A glutamate on one helix of the target, a NIPSNAP domain-containing protein from Acidimicrobiia, lies where two loops of a nanobody binder meet. Beside this acidic helix are a largely aromatic pocket and a stretch of strand. All structures here are predicted, and every verdict on binding is computed from them rather than measured.

Target sequence: MVRMVRKAQVDSSDVARVRAWIERYTGYMAAADPEQVTVTSWMEAYGSYGQVYWMIDAPSLAVLDEFLERLPAEEGYREILKAGSELFVSGQTSDLLLKEV

Starting nanobody: EVQLVESGGGVVQPGGSLRLSCAASGFLSSYTYLYWYRQAAGIERELIARIQNEESIFYVDSVKGRFTISRDNSENTMYLQMNSLRAEDTGLYYCAKGYSGFLGEPTFKIWGQGTLVTVSS

Backbone model:
């Protein structure tokens, strides 16, 4: 199993708009390969305010690679990212790739 | 498994040319960032060229005008044409790819194993 952790820091006081966007983005990714790839979203309960985490789980690096290569080529994906670009702090986004031990 | 495989390295005289290739094991979308890095002995790996598309190309100053990065998406392959080679171009050349990030450039990269370029008389 492999996991990509995608992190972003919220930069908006419009809580409803942020939550709606997170739901839309998470749902889009979760629907892309539901047989193999699981996507969930999380916030810190007691940690940094406004940090959002997406857990993207796949059975292998090859499956994750295909998933990550496919999504940006889809117009629907790009439109969602464009719609969310002002809701998060620029330069405080990152991806971390993990393998199961 | 995800693989990037470099080829085309070798020994060449100063002023010579080499063409490096980087073949990916899977599909490369036109939104993926592709990179050439080099590492000389005792030095940290350095970025020398980056391409996303023909309108998004970067070269470090030391290779501008001598090196040309290109990509062929139908072949899932990136190239580095190296002309007017100098002794200081000697090193291990790595290709890398970065997935299009959340808001901008990639924050981690997938690396190849490297191909050796030696420029010597």
């Amino acid at each position: 199993m492999v996991r990509m952790v995608r992190k972003a820091q919220v930069d908006s006081s419009d809580v409803a708009r942020v939550r709606a966007w997170i739901e839309r983005y998470t749902g889009y990714m979760a629907a892309a390969d539901p047989e193999q790839v699981t996507v969930t979203s999380w916030m810190e309960a007691y940690g940094s305010y406004g940090q959002v985490y997406w857990m993207i789980d796949a059975p292998s690096l090859a499956v994750l690679d295909e998933f990550l290569e496919r999504l940006p080529a889809e117009e629907g994906y790009r439109e969602i990212l464009k719609a969310g670009s002002e809701l998060f702090v620029s330069g405080q986004t990152s991806d971390l790739l993990l393998k199961e031990v | 498994e995800v693989q990037l495989v470099e080829s085309g390295g070798g020994v060449v005289q100063p002023g010579g040319s080499l063409r490096l290739s980087c073949a990916a094991s899977g599909f490369l979308s036109s939104y993926t960032y592709l990179y050439w890095y080099r590492q000389a002995a005792g030095i940290e790996r350095e970025l020398i060229a980056r391409i996303q598309n023909e309108e998004s190309i970067f070269y470090v100053d030391s290779v501008k005008g001598r090196f040309t990065i290109s990509r062929d998406n139908s072949e899932n392959t990136m190239y580095l044409q190296m002309n007017s080679l100098r002794a200081e171009d000697t090193g291990l050349y790595y290709c890398a790819k970065g997935y299009s990030g959340f808001l901008g450039e990639p924050t981690f990269k997938i690396w190849g194993q490297g191909t050796l370029v030696t420029v010597s008389s």

Numbering runs sequentially along each chain, without an antibody scheme. That glutamate, target E69, meets binder F27, S29 and T32 from CDR1 and K97 and Y99 from CDR3. Further along CDR3, F102 occupies the pocket, while T107 and F108 lie against the strand. Each design edits the best design so far.

Would the binder hold the target more firmly with K97Q and F102Y? No, the prediction is far less firmly. Binder K97 forms salt bridges with target D65 and E69, which neutral glutamine cannot do, and tyrosine brings a hydroxyl to the pocket around target W21, Y25 and W54. Either could hurt, but no reliable pose emerges to show how.

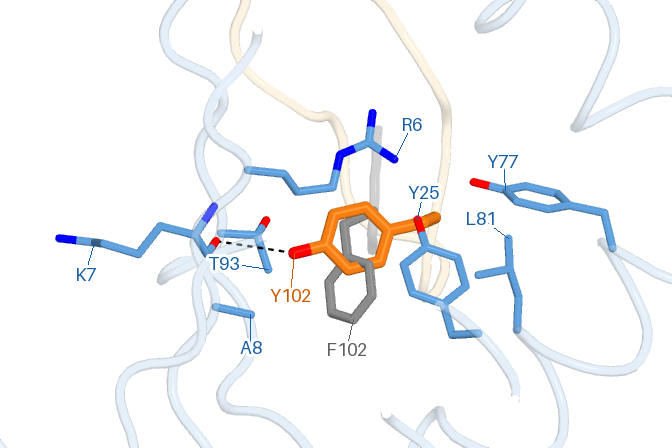
F102Y, with the old side chain gray, the new one orange, and target residues including R6, Y25 and L81 blue. Only one of the repeated predictions is pictured each time, with dashes for its possible hydrogen bonds; some don't hold up in repeat predictions, and the text doesn't count them.

Which binds more strongly, the design with F27R and Y31I or the best design so far? The best design so far, in the prediction. Binder R27 trades contact with target E69 for a salt bridge to E66, but sits near the like charge of R70. Binder I31 still touches target P72, yet loses the tyrosine's contacts with A73 and R78, including a hydrogen bond. Both CDR1 edits may contribute.

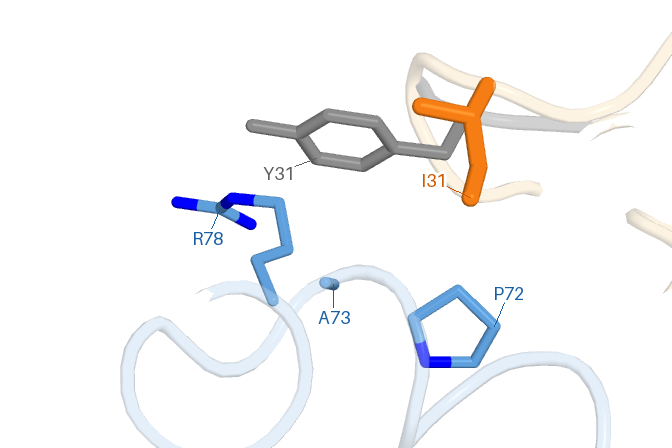
Y31I beside target P72, A73 and R78.

Is Y33I enhancing, neutral or detrimental for affinity? It is predicted to be detrimental. Neither side chain at this CDR1 position steadily touches the target, and binder I110 gains contact with target L61, so the contacts do not explain the loss.

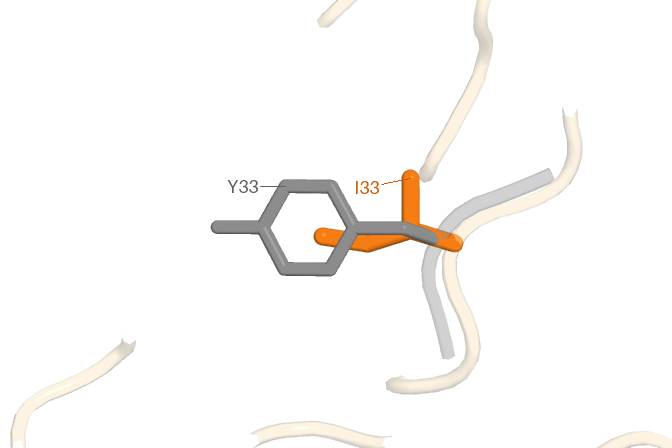
Y33I, with no target residue near enough to draw.

Is the S29H design worse at binding than the best design so far? Yes, it is computed to be far worse. Binder S29 hydrogen-bonds to target E69 through both backbone and side chain. Histidine may be too bulky for that close arrangement, though its design cannot be placed with confidence.

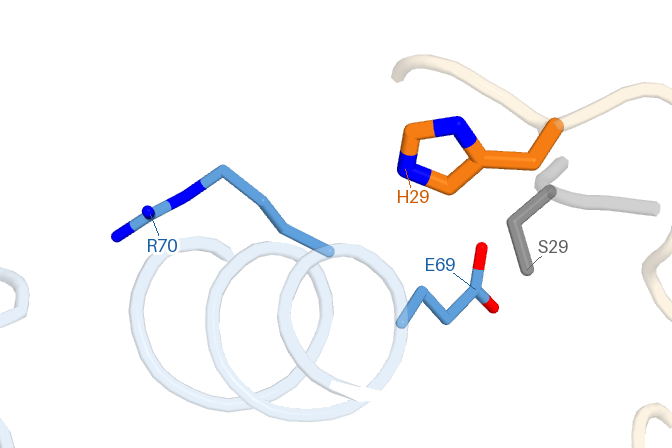
S29H next to target E69 and R70.

Would K97R with Y99D give a firmer hold? No, the expected hold is far weaker, and the pose is uncertain. Arginine keeps the positive charge facing target D65 and E69. Binder Y99, however, hydrogen-bonds to target D65 and rests against L68 and E69, so aspartate there plausibly repels the acidic helix.

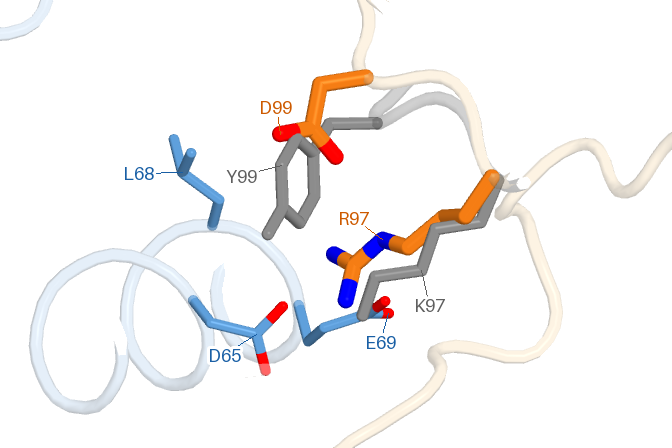
Y99D and K97R laid onto the earlier design's pose, by target D65, L68 and E69.

How does Y99D with F102L rank against the best design so far? Far lower in predicted binding. The model settles on no dependable arrangement. Leucine shrinks the side chain in the pocket, while aspartate again replaces a ring that faces target acids. Charge repulsion is a reasonable suspect, although neither edit is isolated.

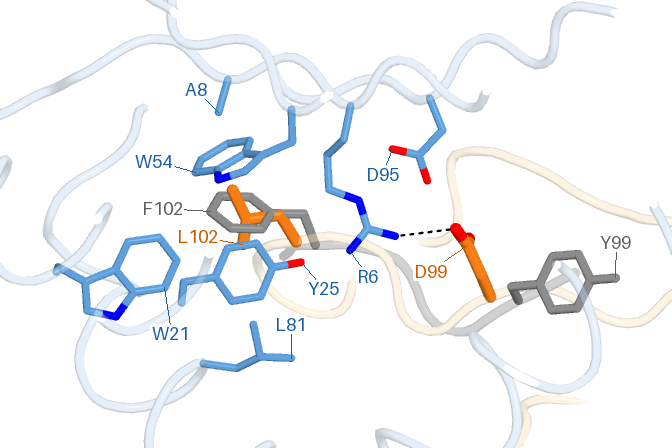
F102L and Y99D, with target residues including R6, W21, W54 and D95.

Do Y31I and F102Y raise affinity, lower it or leave it alone? They lower predicted affinity sharply, leaving no trustworthy pose. Isoleucine cannot reproduce binder Y31's hydrogen bond to target R78. Both designs containing F102Y fare very poorly, suggesting that the pocket may not accommodate a hydroxyl.

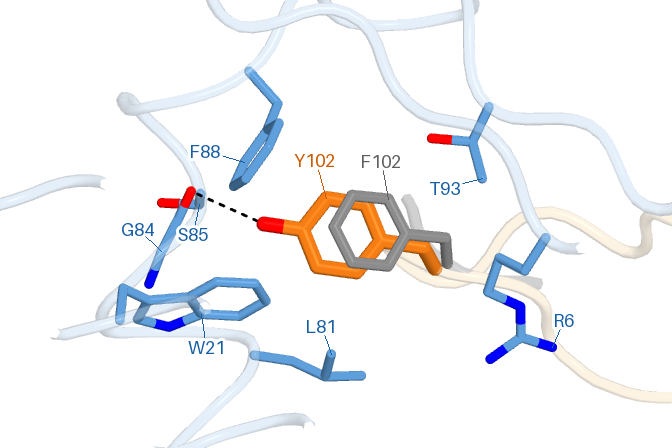
F102Y among target W21, L81, S85 and F88.

Does the design with T107N and F108N bind less well? Yes, far less well, as modelled. Binder N107 keeps threonine's contact with target S94 and its bond to the D95 backbone. Binder N108 also bonds to that backbone, but gives up the ring's packing against target M4 and L97. A polar bond seems a poor exchange for this hydrophobic cover.

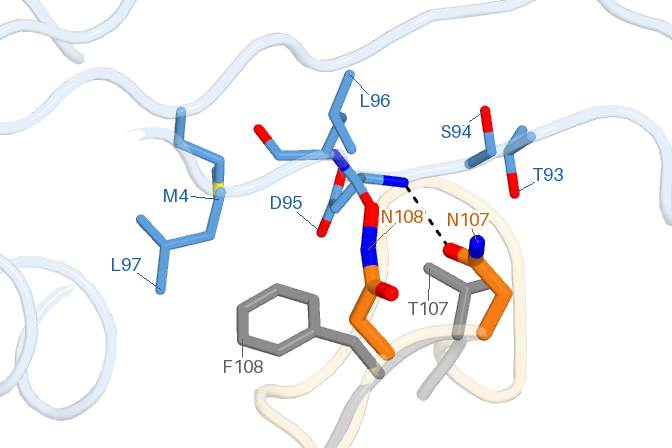
T107N and F108N near target M4, S94, D95 and L97.

With L28F and Y99T, would the binder grip more tightly? No, its predicted grip is looser. Binder L28 only grazes target E69, and F28 finds no lasting partner. Binder T99 reaches target L68 but misses D65 and E69, while binder S29 loses its backbone bond to E69. Threonine is probably too short to replace tyrosine.

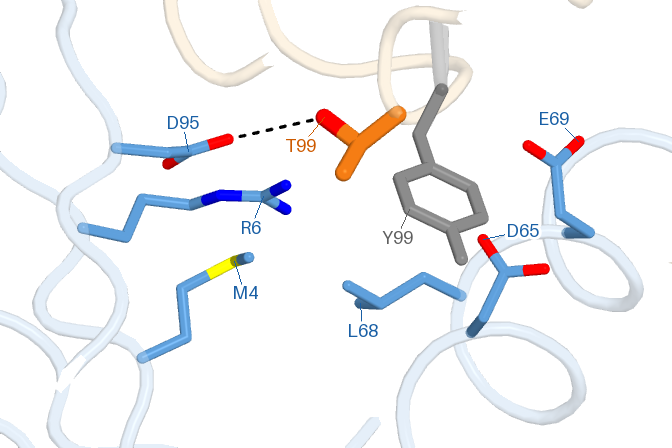
Y99T with target residues including D65, L68 and E69.

Which is stronger, the design with T32Y and F102W or the best design so far? The best design so far, by a wide computed margin. Tyrosine replaces a small residue bonded to target E69, and tryptophan enlarges the ring in the pocket. Crowding is plausible at either site, but no convincing pose is available to check.

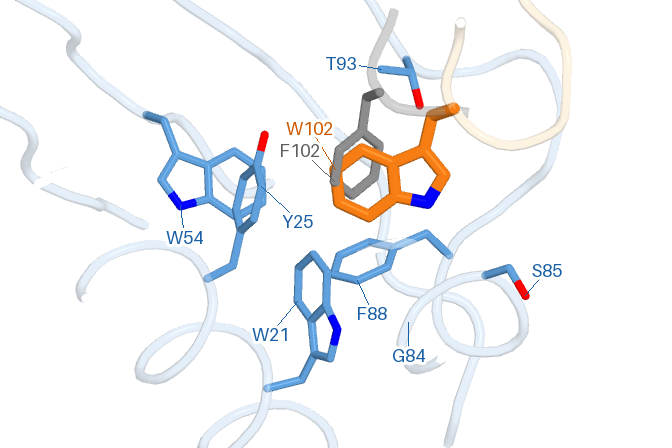
F102W among target W21, Y25, W54 and F88.

Is the effect of T107S enhancing, neutral or detrimental? Enhancing, by prediction, and the edit is carried forward. Serine keeps the contact with target S94 and the hydrogen bond to the D95 backbone, and now also packs against D95. Shedding a methyl group may let it sit closer to the strand.

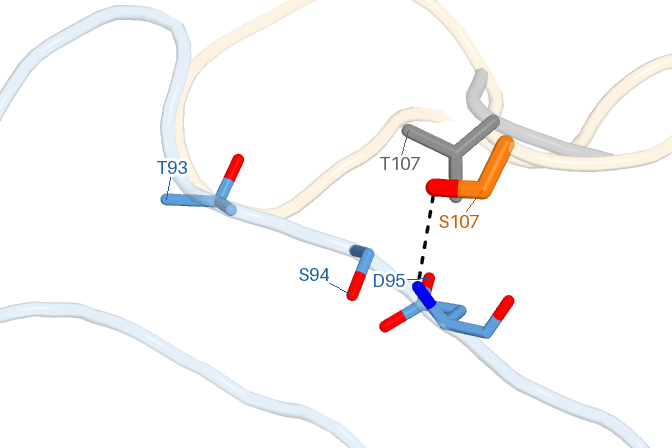
T107S alongside target T93, S94 and D95.

Is the design with S100L and L103F a poorer binder than the best design so far? Yes, it is predicted to be poorer. Binder L100 adds a backbone bond to target R6, and F103 extends its contacts to target V89 and S90. However, binder F102 loses target L81, and binder Y99 loses target E69. The added bulk may unsettle CDR3.

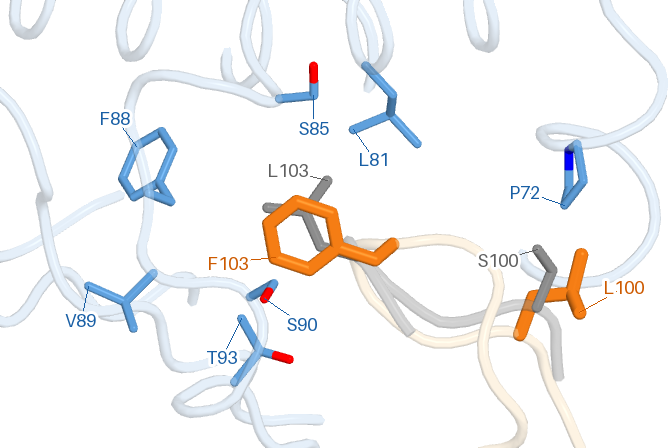
L103F and S100L with target P72, S85, F88 and V89.

Would Y33I and L103F secure the target more firmly? No, far less firmly in the model. Binder I33 still has no steady partner, while F103 leaves target T93 and reaches W21, L81 and G84. Binder S107 loses its bond to the target D95 backbone. Y33I already hurts alone, and the larger ring may compound that.

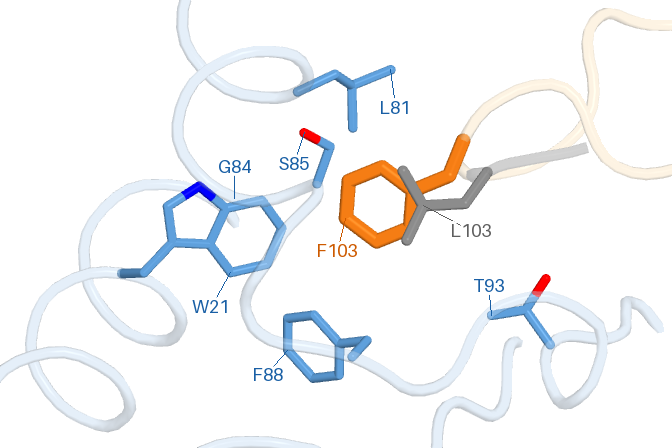
L103F near target W21, L81, G84 and F88.

Where does F102L with F108V rank against the best design so far? It is predicted to bind more strongly, and both edits are kept. Binder L102 retains target R6, Y25, W54, F88 and T93 but drops A8, W21 and L81, while binder V108 keeps target D95 and L97. New hydrogen bonds join binder S100 to target R6 and binder E105 to target T93, and binder S107 switches from the backbone of target D95 to its side chain. Smaller side chains may let the loop settle better.

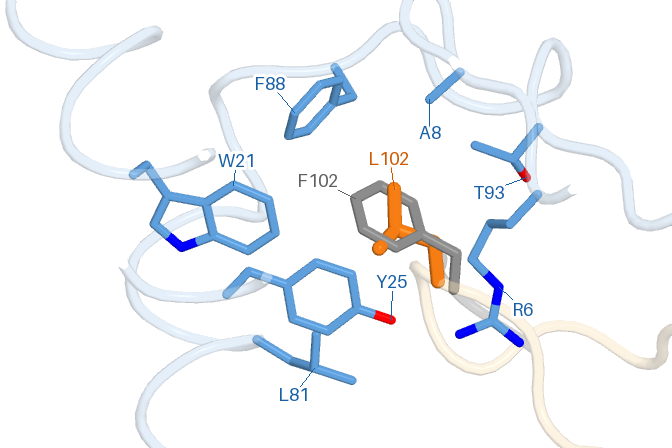
F102L among target R6, W21, Y25 and F88.

Does S107H help affinity, harm it or make no difference? It greatly harms computed affinity. Histidine touches target D95 without serine's hydrogen bond. The nanobody also shifts, with framework V2 leaving target L61 and D65, and binder F27 leaving target E69. The position seems to suit a small side chain.

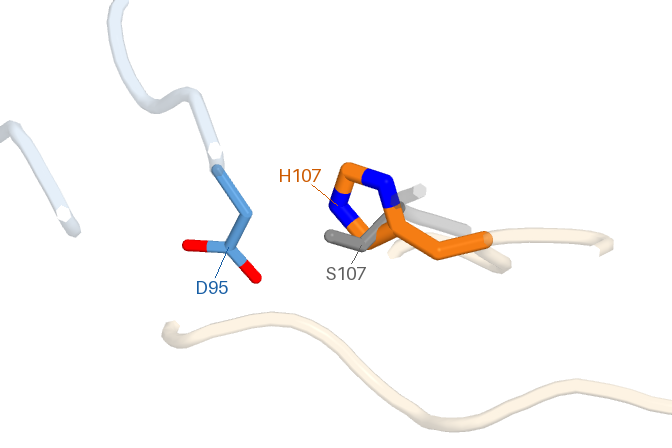
S107H beside target D95.

Is the design with S100L and V108F worse at binding? No, it is predicted to be better, and both edits stay. Binder L100 keeps the backbone bond to target R6 and adds packing against P72. Restored binder F108 reaches target M4, and binder L103 gains target F88. Extra hydrophobic contact is a likely reason, though the credit cannot be divided.

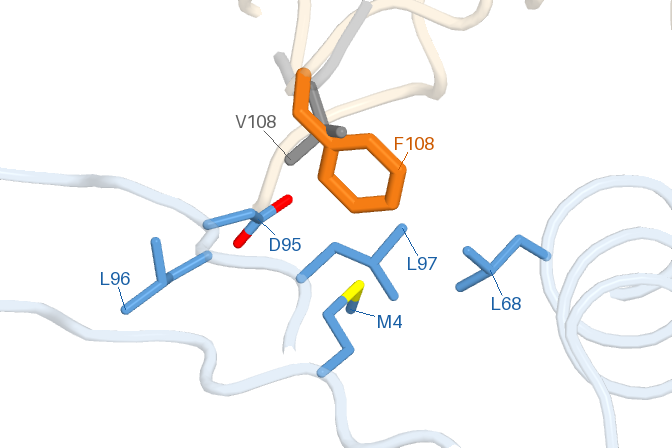
V108F with target residues including M4, D95 and L97.

The best design overall carries S100L, F102L and T107S, and is predicted to bind far better than the start, with a confidently modelled interface.

Its sequence: EVQLVESGGGVVQPGGSLRLSCAASGFLSSYTYLYWYRQAAGIERELIARIQNEESIFYVDSVKGRFTISRDNSENTMYLQMNSLRAEDTGLYYCAKGYLGLLGEPSFKIWGQGTLVTVSS

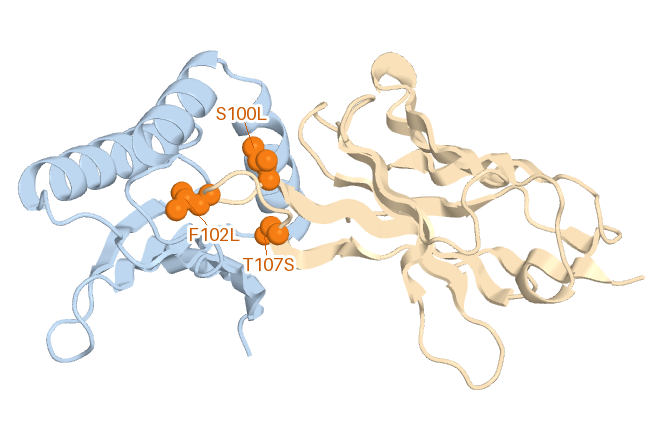
The final complex, with the target pale blue, the binder pale orange and side chains that differ from the start as orange spheres.

What does this target want from a binder? Along the helix bearing target D65 and E69, the predictions favor keeping the binder's positive K97, aromatic Y99 and small hydroxyl-bearing S29 and T32. They also favor binder Y31 against target R78, and binder Y33 despite its lack of steady contact. In CDR3, the preferred combination has leucines at 100, 102 and 103 in and around the pocket, serine at 107 bonding to target D95, and phenylalanine at 108 covering target M4 and L97.

The predictions argue against histidine at binder positions 29 and 107, and isoleucine at 33. On the less certain evidence of paired edits, they also disfavor an acidic or short residue at 99, tyrosine or tryptophan at 102, phenylalanine at 103 and asparagine at 108.